Student: The target is bacterial NrdH-redoxin: MLNLYCATWCPDCKATVAYLNDKKISYNYIDIEKQPEDIVQKVVEVNGGDDWSVPTFENNGKWIGGQNFSKNKIPEYLKEIGI

The starting nanobody is: QVQLQESGGGLVQAGGSLRLSCAASGSIFRFSPRGWYRQAPGKEREFVAGISYFGRTLYADSVKGRFTISRDNAKNTVYLQMNSLKPEDTAVYYCAVPRPGRRFSVSRFISNPAYWGQGTQVTVSS

Folding the sequences together gives this model.
Amino acid sequence: MLNLYCATWCPDCKATVAYLNDKKISYNYIDIEKQPEDIVQKVVEVNGGDDWSVPTFENNGKWIGGQNFSKNKIPEYLKEIGI
Amino acid sequence: QVQLQESGGGLVQAGGSLRLSCAASGSIFRFSPRGWYRQAPGKEREFVAGISYFGRTLYADSVKGRFTISRDNAKNTVYLQMNSLKPEDTAVYYCAVPRPGRRFSVSRFISNPAYWGQGTQVTVSS
Repeated sequence: MLNLYCATWCPDCKATVAYLNDKKISYNYIDIEKQPEDIVQKVVEVNGGDDWSVPTFENNGKWIGGQNFSKNKIPEYLKEIGI
Repeated sequence: QVQLQESGGGLVQAGGSLRLSCAASGSIFRFSPRGWYRQAPGKEREFVAGISYFGRTLYADSVKGRFTISRDNAKNTVYLQMNSLKPEDTAVYYCAVPRPGRRFSVSRFISNPAYWGQGTQVTVSS
């Protein structure tokens, strides 16, 4: 199942949620502002180790970070992680 | 609405030390990076130091080895320890938080700070 790491104030996260809802794709919304530090550190590592970026996508241990996010590429991101 | 309040500025002799503090309040982005800028009279505001939530730091070349940025995440406070001060360090020092977007990174301080404190004056005499 898709785990979507996001922040409620992030426009790219809002666009991603709108896309997933429109396509009726099931996902867990994970608010990064509410996570324990070890979870946020994992998101930092996925995004290259400097700091975190959102949206960050995860499915079955496959990750795509938000560093180079483009909303037009959401279908490609989902395909890469097995959605 | 982030509120930033700097303190710890003052007059110090060359070679001396000062420690600046910046407390954040209001709508705080829990994992945001924090930074320091300075502005000398007649000059543009320049980046001094930045720190990520998890402690990764970035320094301007002019202050490397003399200044240390740190943060206390529980108190939402960032510090700048300034050692071996020179007259060239005389400036108003500003605490900064970058504008929220799709990522927070200390490298963003160079291109896109969004919120500033009122500043605290540091004067280094010969």

Numbering each chain sequentially, how does this design sit?

Tutor: All structures and binding outcomes here come from computation, and none is measured. In the binder's CDR1, Phe29 rests on target Trp9, Arg30 hydrogen-bonds to target Glu33 and Gln35, and Phe31 lies against target Glu33, Val40 and Trp52. In CDR2, Tyr53 hydrogen-bonds to target Glu37, Phe54 covers the target's helical Val40, Gln41 and Val44, and Arg56 forms a salt bridge with target Asp50. In CDR3, Pro100 and Phe104 meet target Trp9, while Arg102 pairs with target Asp12.

Student: Is predicted binding lower or higher after R103S?

Tutor: Neither; it is essentially the same. Arginine and serine at this CDR3 position both touch target Ser53, so the long, charged side chain seems to add little here. The starting design remains the current lead.

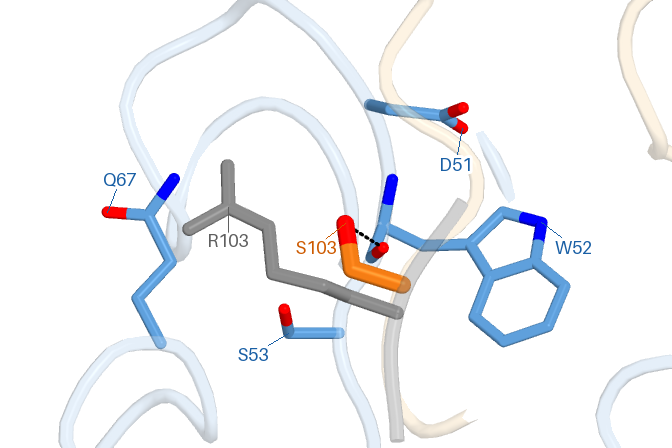
R103S is shown near target Asp51, Trp52, Ser53 and Gln67, with the old side chain gray, the new one orange and target residues blue. The close-ups each come from a single predicted structure, whose polar contacts are dashed; the description keeps to bonds found in a majority of the models.

Student: Is the Y53N variant a poorer binder than the current lead?

Tutor: Yes, it is predicted to be poorer. Binder Tyr53 both leans on and hydrogen-bonds to target Glu37. Asparagine may be too short to do the same, though its placement is uncertain.

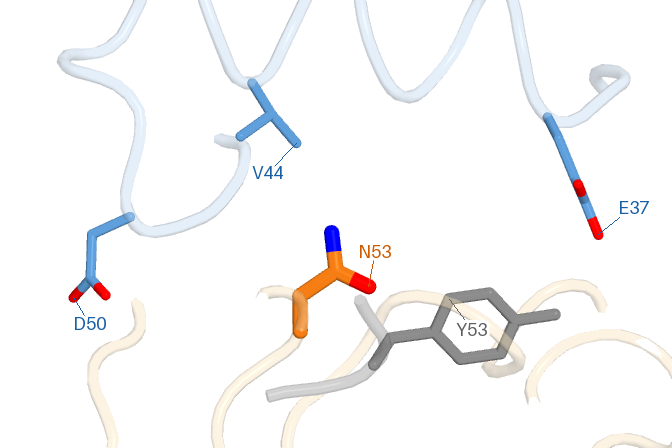
Y53N is shown with target Glu37, Val44 and Asp50.

Student: Does binding get worse or better with S105D?

Tutor: Better, the prediction says. Ser105 in CDR3 only grazes target Asp50 and Asp51, and the aspartate has no lasting contact, but the pose shifts. Binder Ser52 gains a hydrogen bond to the target's Asp50 backbone and contact with its Asp51. Binder Phe31 trades target Trp52 for Glu37, and binder Arg30 loses its side-chain bonds to the target's Glu33 and Gln35 backbone. The benefit may come from this resettling, perhaps prompted by repulsion between the aspartates. This variant becomes the current lead.

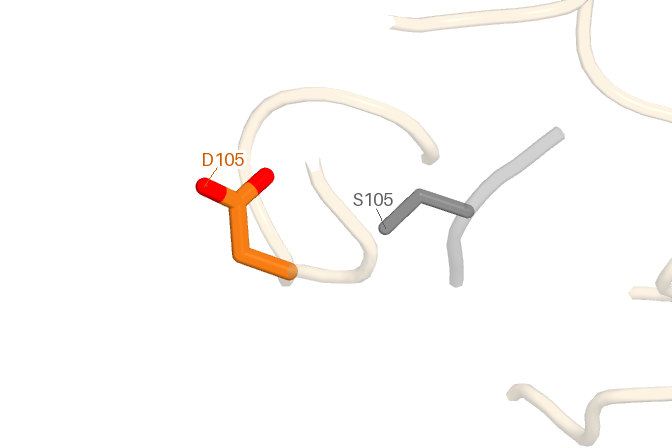
S105D is shown with the old binder laid onto the new pose and no target residue near enough to draw.

Student: What do Y53R and F104Y together do to binding?

Tutor: They greatly impair predicted binding. In the current lead, binder Tyr53 holds target Glu37, and binder Phe104 now lies against target Asp50 and Asp51. Arginine might seem a natural partner for glutamate, but neither new residue can be placed reliably, and this pair alone cannot apportion the blame.

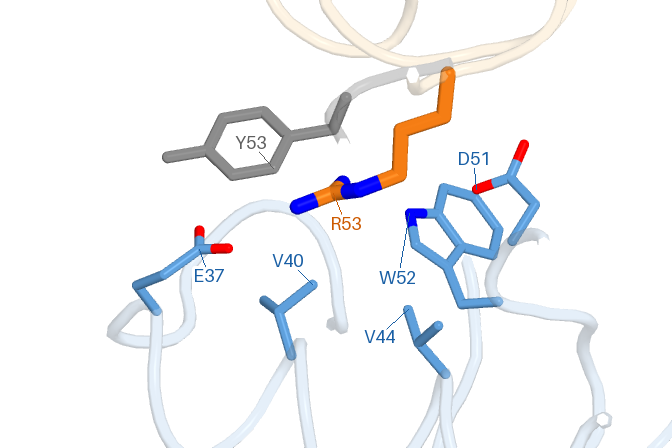
Y53R is shown with target Glu37, Val40, Val44, Asp51 and Trp52.

Student: With S52I and G101A, is binding tightened or loosened?

Tutor: Loosened, by the look of the prediction. Binder Ser52 bonds to the target's Asp50 backbone, and the backbone of Gly101 in CDR3 bonds to target Ser53. Isoleucine has no hydroxyl, and alanine restricts the turns a loop can make. Either could matter, but the new arrangement is unresolved.

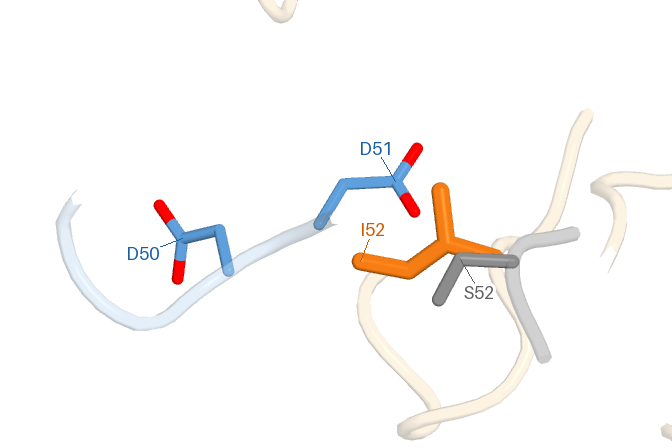
S52I is shown beside target Asp50 and Asp51.

Student: Summarise the binding consequence of P100G.

Tutor: Reduced binding, as modelled. Binder Pro100 nestles against target Trp9, Cys10, Trp52 and Val54, whereas glycine only brushes that area. Binder Phe31 and Ser32 pick up contacts with the target's tryptophans, but Phe31 leaves target Glu37 and binder Ser52 loses its hydrogen bond. Removing the ring probably costs both nonpolar contact and loop stiffness.

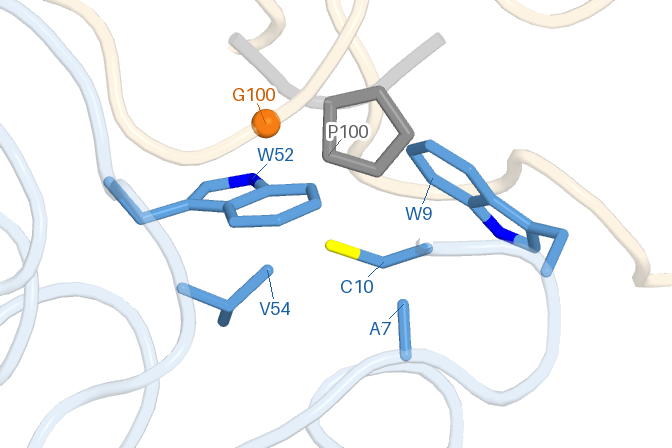
P100G is shown among target Ala7, Trp9, Cys10, Trp52 and Val54.

Student: Is binding lower or higher after F104Y alone?

Tutor: Lower, in the prediction. Binder Phe104 sits against target Asp50 and Asp51, where an added hydroxyl may not fit, though the tyrosine's position is unclear. The drop is smaller than with Y53R included, suggesting that the arginine does harm of its own.

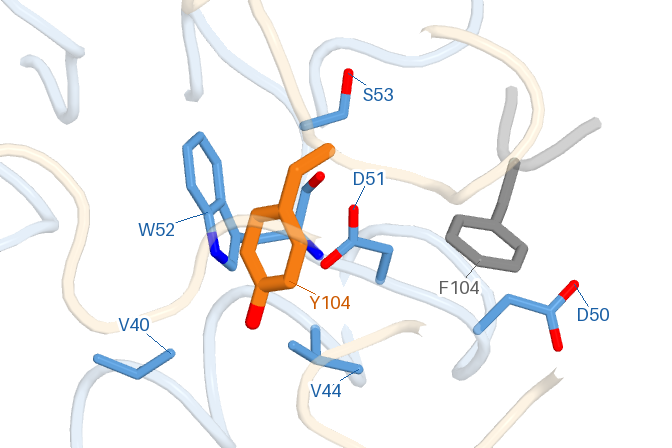
F104Y is shown laid onto the earlier design's pose, near target Asp50, Asp51 and Trp52.

Student: Is the variant with P100H and R108Y a poorer binder than the current lead?

Tutor: Yes, it is expected to be poorer. In CDR3, it replaces the proline that fits against target Trp9 and Trp52, along with the arginine that forms a salt bridge to target Asp51. Tyrosine cannot supply that charge, and histidine may be too bulky. No dependable pose emerges, and their effects cannot be separated.

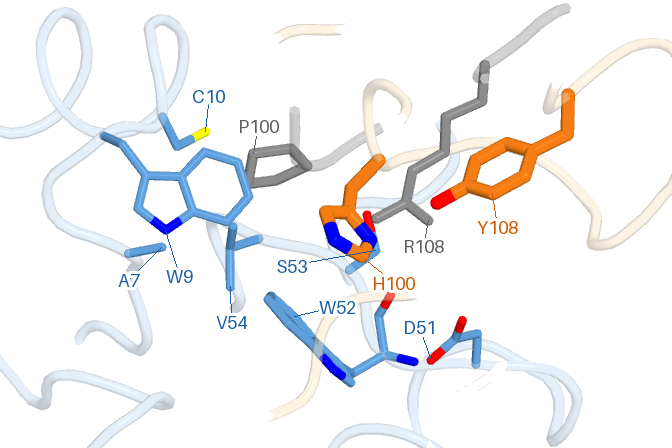
P100H and R108Y are shown with target Trp9, Cys10, Asp51 and Trp52.

Student: Does binding get worse or better with F29M and F31L?

Tutor: Worse, going by the prediction. Binder Phe29 rests on target Trp9, and binder Phe31 on target Glu33, Glu37 and Val40. Both replacements stay hydrophobic, so a flat aromatic ring may matter at one or both positions, although the new contacts are uncertain.

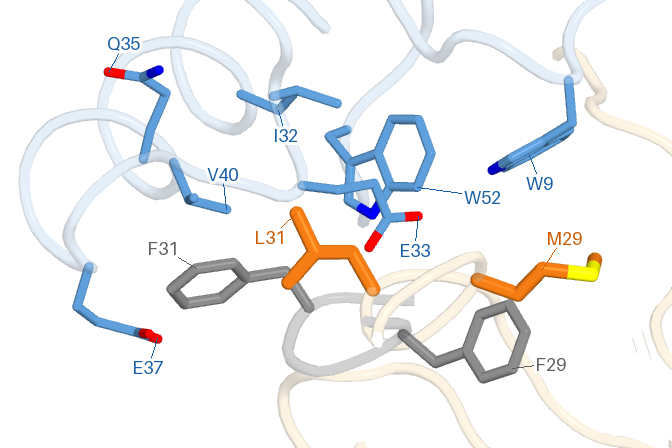
F29M and F31L are shown with target Trp9, Glu33, Glu37, Val40 and Trp52.

Student: Explain what S52Y does to binding.

Tutor: It impairs computed binding. The tyrosine in CDR2 still touches target Asp51 but lacks serine's hydrogen bond to the target's Asp50 backbone. Binder Phe31 gains contact with target Trp52, apparently too little to compensate. Tyrosine presumably holds its hydroxyl too far out to replace serine's.

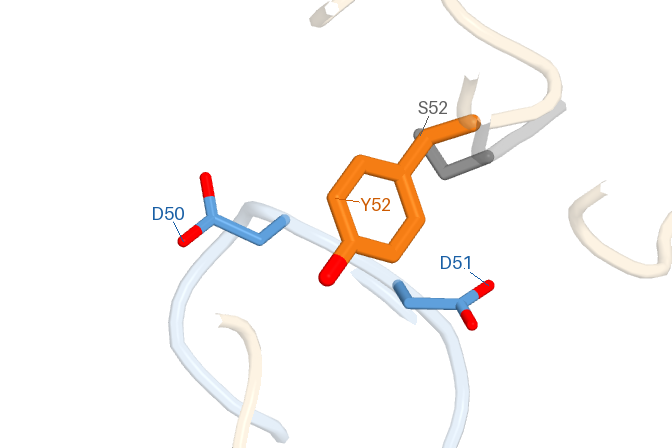
S52Y is shown beside target Asp50 and Asp51.

Student: With F31Y and V97L, is binding tightened or loosened?

Tutor: Tightened, as modelled. Binder Tyr31 keeps phenylalanine's contacts, adds packing against target Trp52 and hydrogen-bonds to the backbone of target Gln35 and Glu37. In CDR3, Leu97 skims target Trp9, where valine makes no consistent contact, while Pro100 loses touch with target Val54. The new hydroxyl looks the likelier contributor, but neither substitution is tested alone. Both carry forward into the current lead.

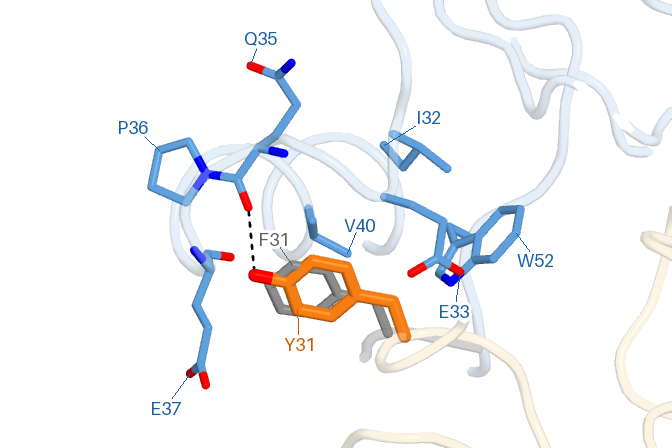
F31Y is shown with target Glu33, Gln35, Glu37, Val40 and Trp52.

Student: What is the binding consequence of I28R with P100T?

Tutor: Reduced predicted binding. Ile28 in CDR1 hardly reaches target Glu33, and arginine likewise makes only glancing contacts. Binder Thr100 meets target Trp9, Trp52 and Val54, in place of proline's Trp9 and Cys10, and a backbone bond to target Glu33 passes from binder Tyr31 to Phe29. These contacts do not clearly explain the decline.

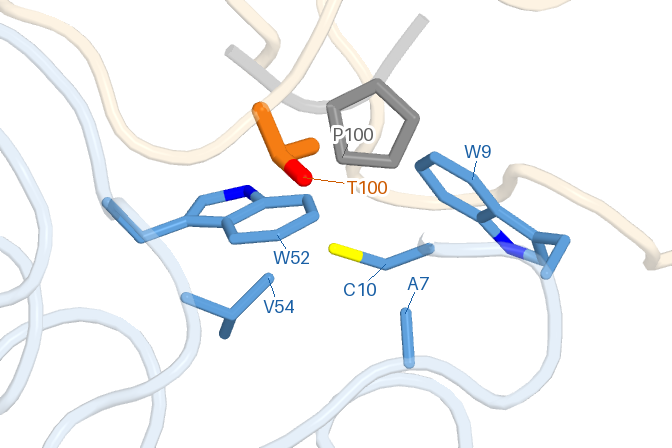
P100T is shown among target Ala7, Trp9, Cys10, Trp52 and Val54.

Student: Is binding lower or higher after F104R?

Tutor: Much lower, the prediction says. Binder Phe104 lies against target Asp50 and Asp51, so a positive charge looks attractive, yet the arginine has no reliable placement. Taken with F104Y, this suggests that the spot suits a plain nonpolar ring despite its acidic neighbours.

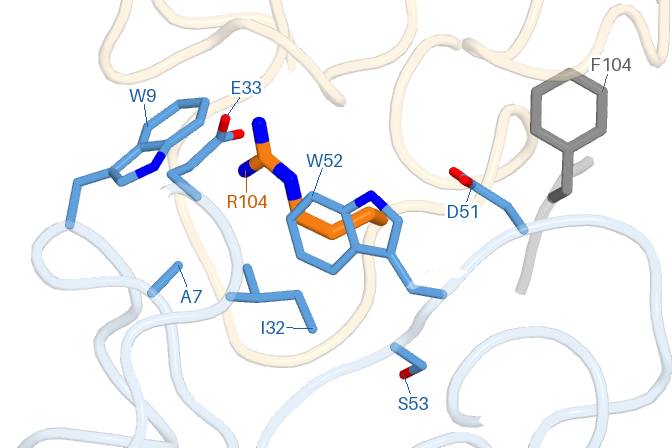
F104R is shown laid onto the earlier design's pose, near target Trp9, Glu33, Asp51 and Trp52.

Student: Does P100G, made on the current lead with Tyr31 and Leu97, give a poorer binder?

Tutor: Yes, again a poorer one in the prediction. Proline's packing against target Trp9 and Cys10 fades to light contact. Binder Gly101 and Arg108 gain hydrogen bonds to the backbone of target Val54 and Trp52, respectively, while binder Phe104 leaves target Asp50. The extra bonds seem not to make up for the ring.

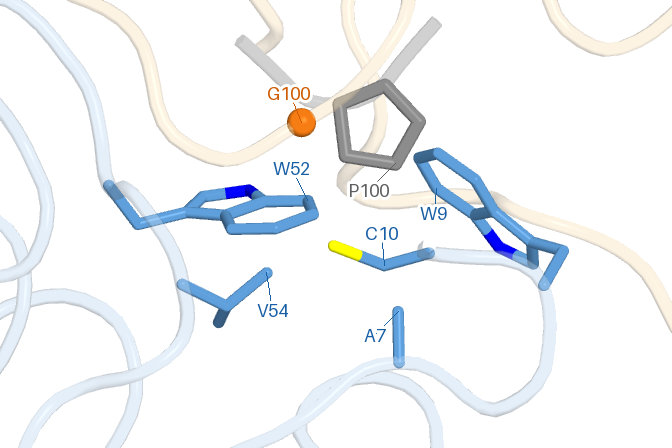
P100G is shown with target Ala7, Trp9, Cys10, Trp52 and Val54.

Student: Does binding get worse or better with S32H?

Tutor: Better, as computed. Ser32 in CDR1 bonds only to target Glu33. Histidine keeps those bonds, adds one to target Trp9 and presses against target Trp9, Glu33 and Trp52. Binder Phe29, Arg99 and Pro100 also gain contact with target Glu33, Trp9 and Ala7, respectively. A ring that can hydrogen-bond plausibly suits this mixed aromatic and acidic patch. This variant becomes the current lead.

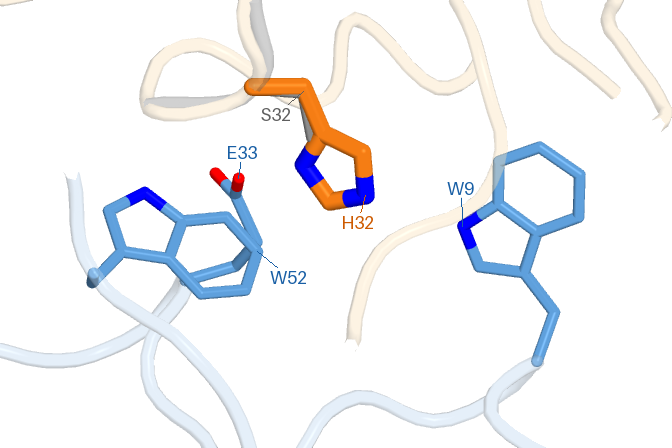
S32H is shown with target Trp9, Glu33 and Trp52.

Student: Explain what P100N does to binding.

Tutor: It severely impairs predicted binding. Binder Pro100 now fits against target Ala7, Trp9, Cys10 and Trp52. Asparagine keeps only Trp9 of these, adding a bond to the target's Val54 backbone. Binder His32 loses its bond to target Trp9 and its backbone bond to target Glu33, which binder Phe29 also leaves. Proline may therefore help keep CDR1 seated too.

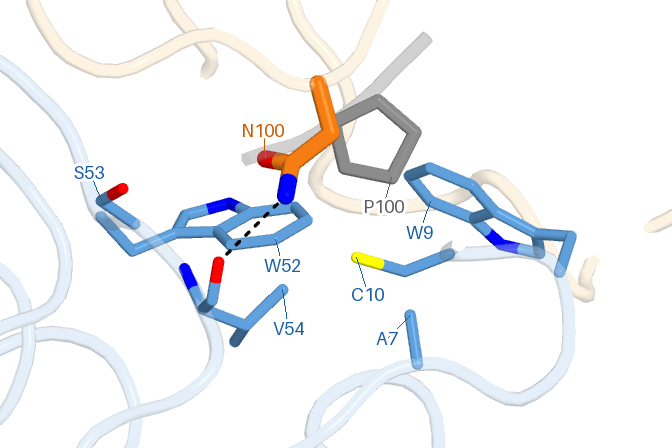
P100N is shown among target Ala7, Trp9, Cys10, Trp52 and Val54.

Student: Which design comes out best overall?

Tutor: The one carrying F31Y, S32H, V97L and S105D. It is predicted to bind far better than the start, with moderate confidence in the modelled interface. Its sequence is: QVQLQESGGGLVQAGGSLRLSCAASGSIFRYHPRGWYRQAPGKEREFVAGISYFGRTLYADSVKGRFTISRDNAKNTVYLQMNSLKPEDTAVYYCALPRPGRRFDVSRFISNPAYWGQGTQVTVSS

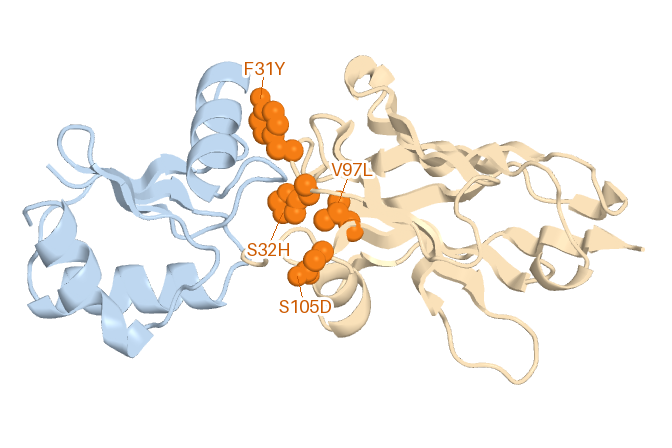
The whole final complex is shown with the target pale blue, the binder pale orange and side chains that differ from the start as orange spheres.

Student: What does this target want from a binder?

Tutor: The predictions favor rings around the target's Trp9, Glu33 and Trp52. On the binder, that means aromatic Phe29, hydrogen-bonding rings at Tyr31 and His32, and compact, rigid Pro100, with Leu97 alongside. Along the target's helix, they favor keeping binder Tyr53 on target Glu37, with binder Phe54, never varied, covering the neighbouring valines.

Binder Arg56, Arg102 and Arg108 pair with target Asp50, Asp12 and Asp51, respectively. Near the target's Asp50 and Asp51, the preferred binder residues are a small serine at 52 and a nonpolar phenylalanine at 104, while aspartate at 105 seems to help indirectly and position 103 tolerates serine in the starting design. The predictions argue against replacing binder Pro100, enlarging its Ser52, shortening its Tyr53, removing the rings at 29 and 31 together, or swapping an aromatic residue for arginine merely because an acidic residue lies nearby.